Mutating a nanobody against an archaeal cyclophilin-like protein

The target is a cyclophilin TM1367-like domain-containing protein from Candidatus Bathyarchaeota, possibly just one domain of it.

Target sequence: MAEGEFVRFLAPRSIDAIIRKLPVEGRAALYKEEVYFEIPVRLGKEKAKSTLEEGTIAFWPMGSALCIFFGKSQPYSPVNILGKITKNLKIFKKVKSGDTIKVELIS

Starting nanobody, numbered sequentially along the chain: QVQLQESGGGLVQPGGSLRLSCAASGFTFGPLPMRWYRQAPGEEREFVAFITGYGVVINYADSVKGRFTISRDNGKNTLYLQMNSLKPEDTAVYFCVAFGLFLPESWGQGTQVTVSS

Predicted structure:
Amino acid sequence: MAEGEFVRFLAPRSIDAIIRKLPVEGRAALYKEEVYFEIPVRLGKEKAKSTLEEGTIAFWPMGSALCIFFGKSQPYSPVNILGKITKNLKIFKKVKSGDTIKVELIS
Amino acid sequence: QVQLQESGGGLVQPGGSLRLSCAASGFTFGPLPMRWYRQAPGEEREFVAFITGYGVVINYADSVKGRFTISRDNGKNTLYLQMNSLKPEDTAVYFCVAFGLFLPESWGQGTQVTVSS
């Protein structure tokens, strides 16, 4: 189990919309050092970037997916930066395509 | 590299139905989100429908809501567009488009739909 933080001022509209839908779950898609899974949220670009640091949590508008970057990455499609994984980032190295990922608020 | 081929277009009378197919091939990192666009002569390409890789989100342009249905069969790597209650203003070349987070967007060559009395 990993933990992360949203930083609202990075993408306030995206974060508010996503929080309203939690808990969510989806099937993992894996590419190199990135995991993403679809969520039932429709959002446009919001301060979107294409160069990401390790540990970044982002939303991919074109695929309606939450993304976890556990390595440095340059996606072709820009993503809304939401925050960072703060605990147990390395667990994402064990995720396989098709695995179920569930995201819920803690406290 | 993703390769896309549309089929199923043709000439149909107003009120008729057509089912478009888009066959996809290439490397996969999971099912790709897919869209249908259309382009009438002298017009810009117009969004028609969207489906995520596992179908969690589906969205339609207002002009086709209730008449068109997007679907996919991931086992066959095929995207579909069921078009019912067709109108002359639906006349266009229809394109399927695949989007990857880590792949450039890929467009098919299009299939012509003509709705005419």
């Amino acid at each position: 189990m990993a933990e992360g933080e949203f930083v609202r001022f990075l993408a306030p509209r995206s974060i508010d919309a996503i929080i309203r839908k939690l808990p969510v779950e989806g099937r993992a898609a894996l590419y190199k050092e990135e995991v993403y899974f679809e969520i039932p949220v429709r959002l446009g670009k919001e301060k979107a970037k294409s160069t990401l640091e390790e540990g970044t949590i982002a939303f991919w508008p074109m695929g309606s997916a939450l993304c976890i970057f556990f390595g440095k990455s340059q996606p072709y499609s820009p993503v809304n930066i939401l925050g960072k994984i703060t605990k147990n980032l390395k667990i994402f190295k064990k995720v396989k395509s098709g695995d179920t990922i569930k995201v819920e608020l803690i406290s | 590299q993703v390769q896309l081929q549309e089929s199923g277009g043709g000439l149909v009378q107003p009120g008729g139905s057509l089912r478009l197919s888009c066959a996809a091939s290439g490397f996969t990192f999971g099912p790709l989100p897919m869209r249908w666009y259309r382009q009438a002569p002298g017009e810009e390409r117009e969004f028609v429908a969207f489906i995520t890789g596992y179908g969690v989100v589906i969205n339609y342009a207002d002009s086709v809501k209730g008449r068109f249905t997007i679907s996919r069969d991931n086992g066959k790597n095929t995207l579909y567009l069921q078009m019912n209650s067709l109108k002359p203003e639906d006349t266009a070349v229809y394109f399927c488009v695949a989007f990857g987070l880590f792949l450039p967007e890929s467009w098919g060559q299009g299939t012509q739909v003509t709705v005419s009395s």

All structures and effects on binding here are computed by a model, not measured.

Is V57W a gain-of-affinity substitution? Prediction: No, it reduces affinity. Val57, in the binder's CDR2, rests against the target's Arg42 and Ser64. With tryptophan there, the model finds no reliable binding arrangement, so any blame placed on the bulky ring is a guess.

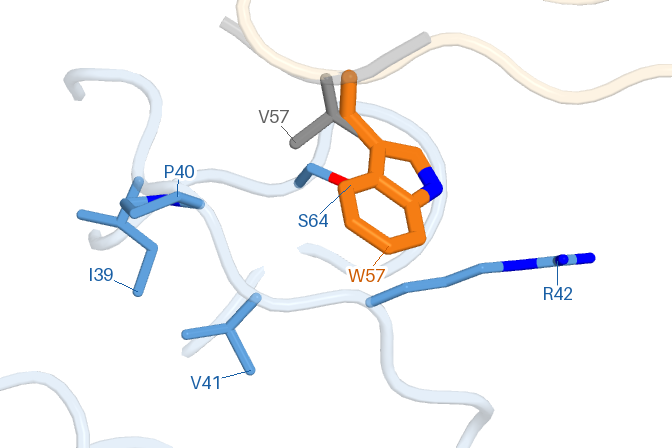
V57W beside target residues Pro40, Arg42 and Ser64, with the old side chain gray, the new one orange and the target's residues blue. Throughout, dashed lines are the polar contacts of just the one model drawn; the text goes by what most predictions agree on, which may be fewer bonds.

Is binding preserved, improved or reduced following V57F? Prediction: Reduced. Phenylalanine is smaller than tryptophan, but again the complex cannot be placed with confidence. Valine's compact fit against the target's Arg42 and Ser64 may suit this spot better than a ring, and the starting design remains the current lead.

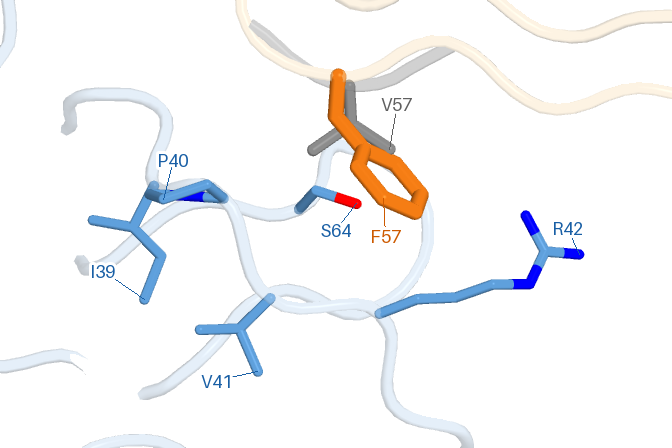
V57F with target residues Pro40, Arg42 and Ser64.

Is G30H expected to increase affinity for the target? Prediction: Yes, an increase is expected. Neither glycine nor histidine holds a steady contact from this CDR1 position, and the binder's Val56 even loses its backbone hydrogen bond to the target's Glu38. The contacts do not explain the gain, though replacing a flexible glycine might steady the loop. This variant becomes the current lead.

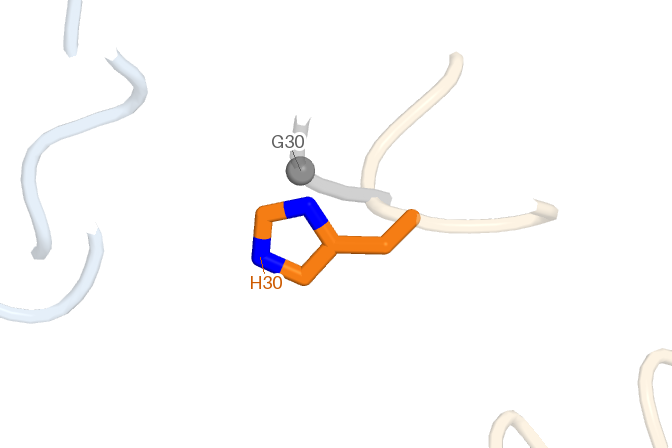
G30H, with no target residue near enough to be drawn.

Should the V56Y variant bind worse than the current lead? Prediction: Yes, worse. In CDR2, tyrosine lies against the target's Glu38, Ile39 and Pro40, just as valine does, and restores the backbone hydrogen bond to Glu38. Next door, however, the binder's Val57 loses touch with the target's Ser64. The larger side chain may be unsettling its neighbor.

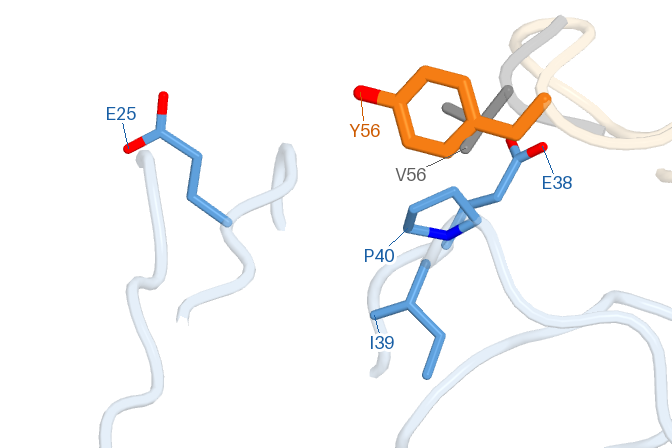
V56Y with target residues Glu38, Ile39 and Pro40.

Does R35L bring a gain in affinity? Prediction: No, it reduces affinity sharply. The binder's Arg35, in CDR1, leans on the target's Met62 and hydrogen-bonds to its backbone. Leucine, shorter and with no side-chain donor, only grazes Met62. Elsewhere, binder Phe50 gains contact with target Arg42, while binder Phe102 leaves target Gln74. Although methionine is hydrophobic, arginine's reach and polar tip seem to be what count here.

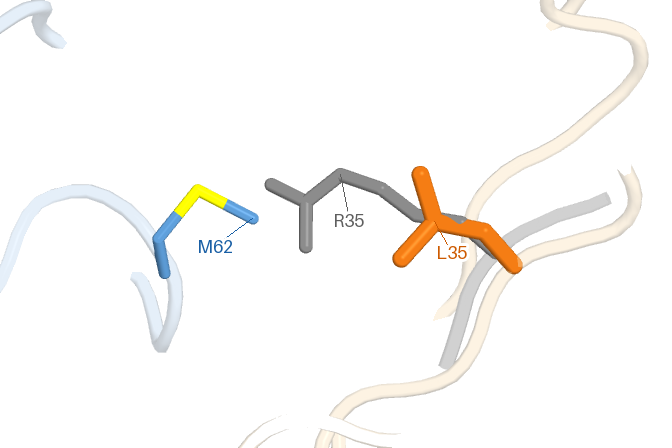
R35L with the target's Met62.

Following G53D, is binding preserved, improved or reduced? Prediction: Greatly reduced. The backbone of Gly53, in CDR2, hydrogen-bonds to the target's Glu38, and the aspartate variant yields no trustworthy model of the complex. Aspartate could put one negative charge beside another, or strain a turn that needs glycine, but neither explanation can be confirmed.

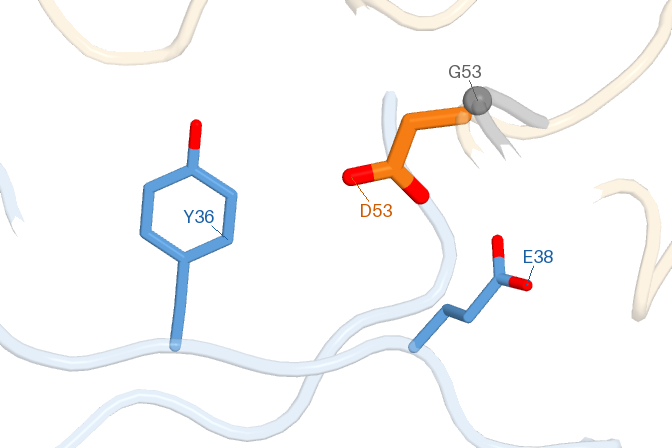
G53D with target residues Tyr36 and Glu38.

Would we expect F102L to raise affinity? Prediction: Yes, it should rise. In CDR3, phenylalanine touches the target's Tyr31, Glu34, Gln74 and Pro75. Leucine keeps Tyr31 and Glu34 but trades the others for Lys32 and Ser73. CDR1 also engages more: binder Phe27 meets target Tyr31, binder His30 meets target Leu30, and the backbone of binder Phe29 hydrogen-bonds to target Ser97. The binder's Leu101 does lose a backbone hydrogen bond to the target's Ser77. A smaller, more flexible hydrophobic side chain perhaps lets both loops settle around Tyr31. F102L joins G30H in the current lead.

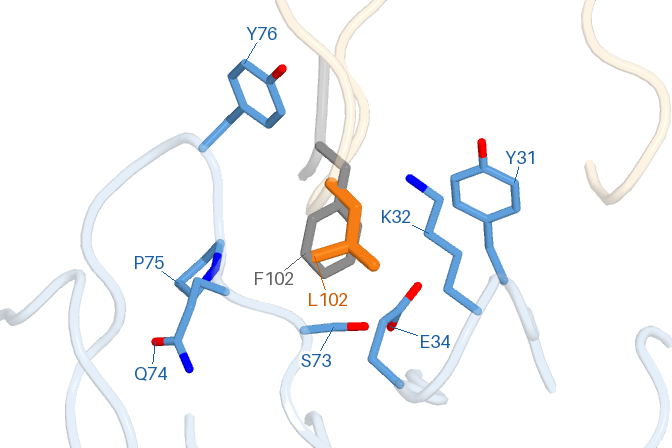
F102L with target residues Tyr31, Lys32, Glu34, Ser73, Gln74 and Pro75.

Is the L102A variant likely to bind worse than the current lead? Prediction: Yes, more weakly. Of leucine's partners on the target, alanine keeps only Tyr31. The newly gained CDR1 contacts disappear too, although the bond from binder Leu101 to target Ser77 returns. This position appears to prefer an intermediate size, with enough side chain to reach the target's Lys32, Glu34 and Ser73.

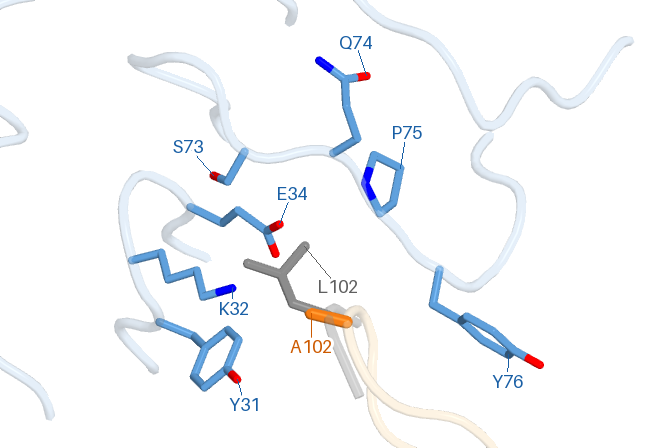
L102A with target residues Tyr31, Lys32, Glu34 and Ser73.

Is F29E a gain-of-affinity mutation? Prediction: No, affinity is essentially unchanged. Glutamate gives up the contact that this CDR1 phenylalanine makes with the target's Tyr31, but keeps the backbone hydrogen bond to Ser97. Since a charge can replace the ring so cheaply, the side chain probably contributes little. The current lead keeps Phe29.

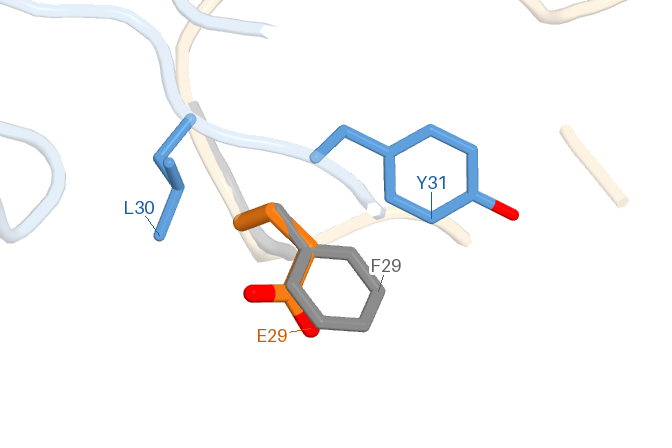
F29E with target residues Leu30 and Tyr31.

Does F50P preserve, improve or reduce binding? Prediction: It reduces binding severely. Phe50, at the base of CDR2, only brushes the target's Met62, Gly63 and Ser64, and proline makes no lasting contact. Further along the loop, binder Thr52 and Val56 stop packing against target Glu38, and Val56 also leaves Ile39. New contacts from the binder's His30, Pro33 and Ile58 do not compensate. Proline lacks a backbone NH and fits poorly in strands, so it plausibly distorts the support for CDR2.

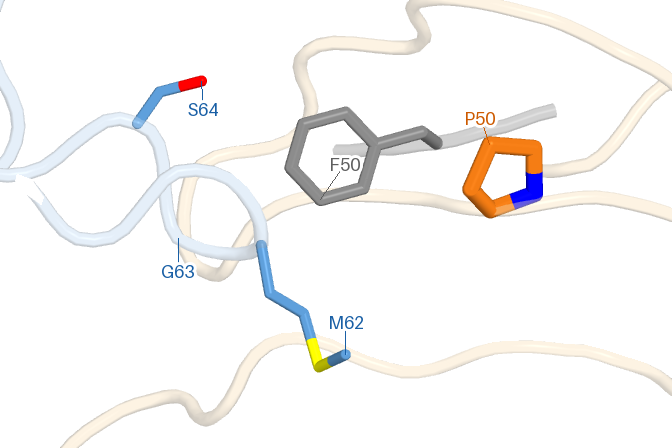
F50P with target residues Met62, Gly63 and Ser64.

Is an increase in affinity expected from Y54I? Prediction: No, a decrease is expected. Like tyrosine, isoleucine at this CDR2 position contacts the target's Arg27 and Glu38 and keeps the backbone hydrogen bond to Glu38. Binder His30 even adds a hydrogen bond to target Tyr36. The contacts leave the loss unexplained, though a flat aromatic ring may suit an arginine neighbor better than a branched chain does.

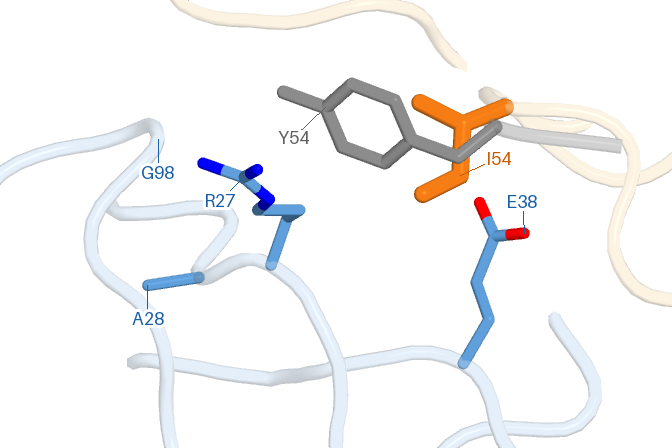
Y54I with target residues Arg27 and Glu38.

Should the H30S variant bind less well than the current lead? Prediction: Yes, far less well. By now the binder's His30 sits against the target's Ala29, Leu30 and Tyr36. Serine retains only Ala29 and forms a hydrogen bond to Ser97, while binder Phe29 loses both its own bond to Ser97 and its contact with target Tyr31. With histidine outperforming both glycine and serine, a sizeable side chain may help seat CDR1.

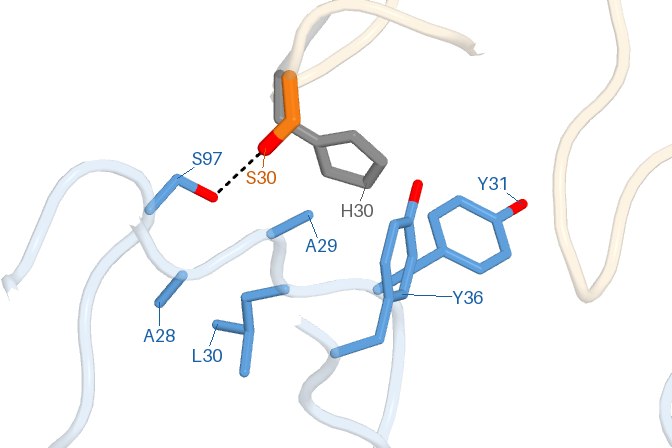
H30S with target residues Ala29, Leu30, Tyr31, Tyr36 and Ser97.

Is G100L a substitution that gains affinity? Prediction: Yes, affinity improves. Glycine at this CDR3 position hardly reaches the target's Trp60, and leucine only skims Trp60 and Ser77. Binder Leu101 recovers its backbone hydrogen bond to target Ser77, while binder Leu103 loses contact with target Tyr31. The benefit may come from shaping the loop, since leucine adds so little direct contact. The current lead is now G30H/G100L/F102L.

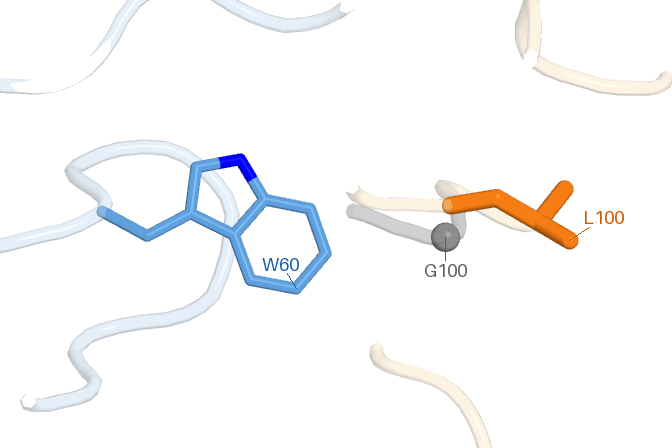
G100L with the target's Trp60.

On this new background, is binding preserved, improved or reduced by V57F? Prediction: Reduced. This time the ring can be placed, and it adds the target's Pro40 and Val41 to valine's partners, Arg42 and Ser64. Binder Pro33 also gains target Met62. Yet the binder's Val56, Asn59 and Phe99 lose their packing against the target's Ile39, Arg42 and Trp60, respectively. A ring here seems to win contacts at the expense of other residues.

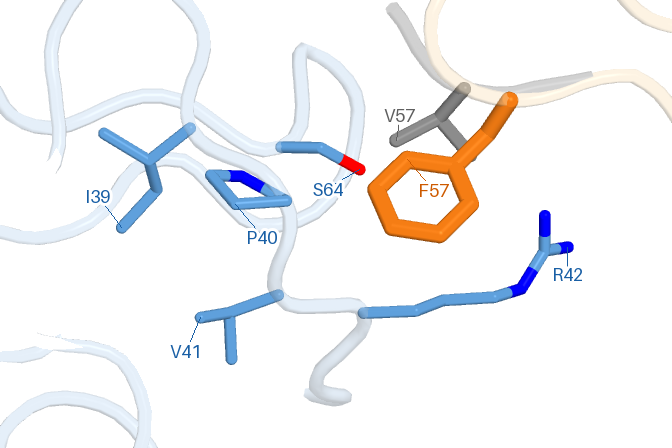
V57F with target residues Pro40, Val41, Arg42 and Ser64.

Is F99I expected to strengthen binding? Prediction: No, little change is expected. Isoleucine at this CDR3 position meets the target's Trp60 and Met62 as phenylalanine does, though binder Leu101 slips off target Cys67. This hydrophobic patch apparently does not demand an aromatic partner. Phe99 stays.

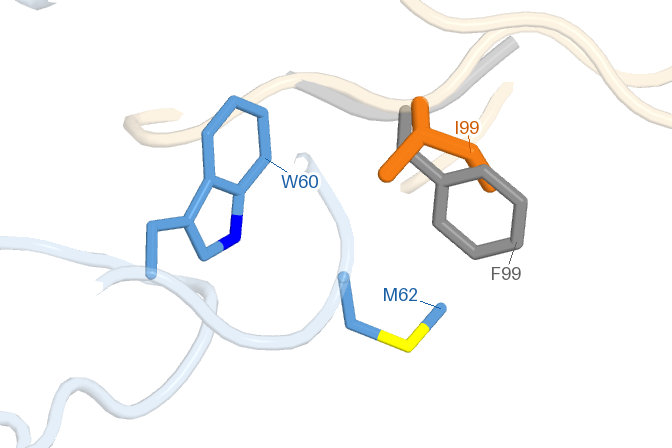
F99I with target residues Trp60 and Met62.

Should the F99W variant bind worse than the current lead? Prediction: No, about the same. The larger ring contacts the same target residues, Trp60 and Met62. That isoleucine, phenylalanine and tryptophan fare alike suggests that hydrophobic character matters more here than shape. The mutation is not carried forward.

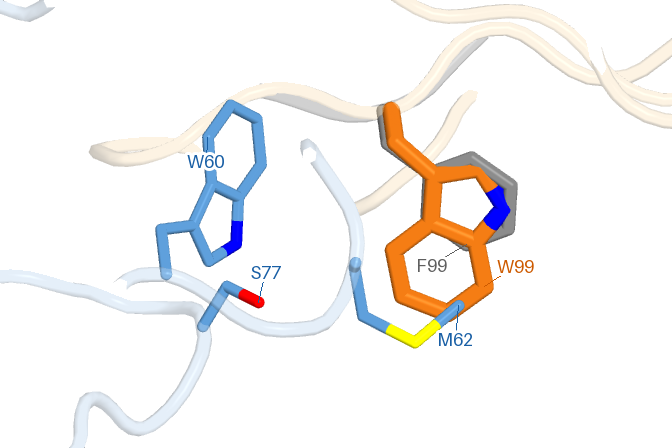
F99W with target residues Trp60, Met62 and Ser77.

The best design overall is G30H/G100L/F102L, which has a confidently modelled interface and is predicted to bind far better than the starting nanobody.

Final sequence: QVQLQESGGGLVQPGGSLRLSCAASGFTFHPLPMRWYRQAPGEEREFVAFITGYGVVINYADSVKGRFTISRDNGKNTLYLQMNSLKPEDTAVYFCVAFLLLLPESWGQGTQVTVSS

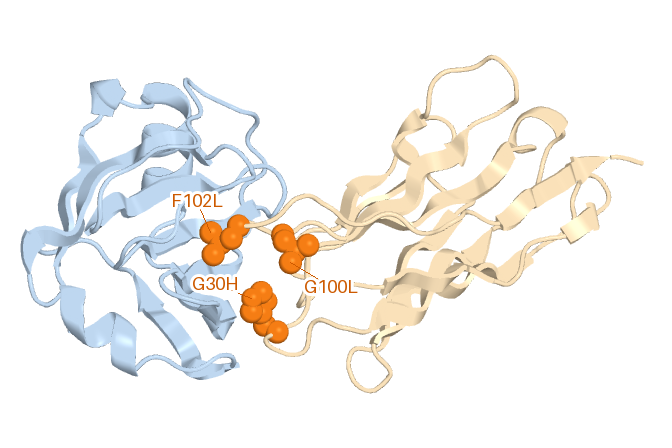
The final complex, with the target pale blue, the binder pale orange and the side chains that differ from the start shown as orange spheres.

So what does this target want from a binder? In CDR3, the predictions favor a hydrophobic run: leucine over glycine at 100, leucine over phenylalanine or alanine at 102, and a sizeable nonpolar residue at 99 facing the target's Trp60 and Met62. The binder's Leu101, never mutated, looks central, nestling among the target's Glu34, Tyr36, Trp60, Cys67, Phe69 and Pro75 and pairing its backbone with Tyr76 and Ser77.

In CDR1, they favor histidine at 30, against the target's Ala29, Leu30 and Tyr36, and arginine at 35, reaching Met62, while position 29 tolerates glutamate. In CDR2, they favor keeping Gly53, Tyr54 and Val56, whose backbones join Thr52 in hydrogen-bonding to the target's Glu38, with compact Val57 and the untested Asn59 beside the target's Arg42.

The predictions argue most strongly against serine at binder position 30, leucine at 35, proline at 50 and aspartate at 53. They also disfavor isoleucine at 54, alanine at 102 and aromatic rings at 56 or 57, where extra bulk appears to cost neighboring residues their hold on the target.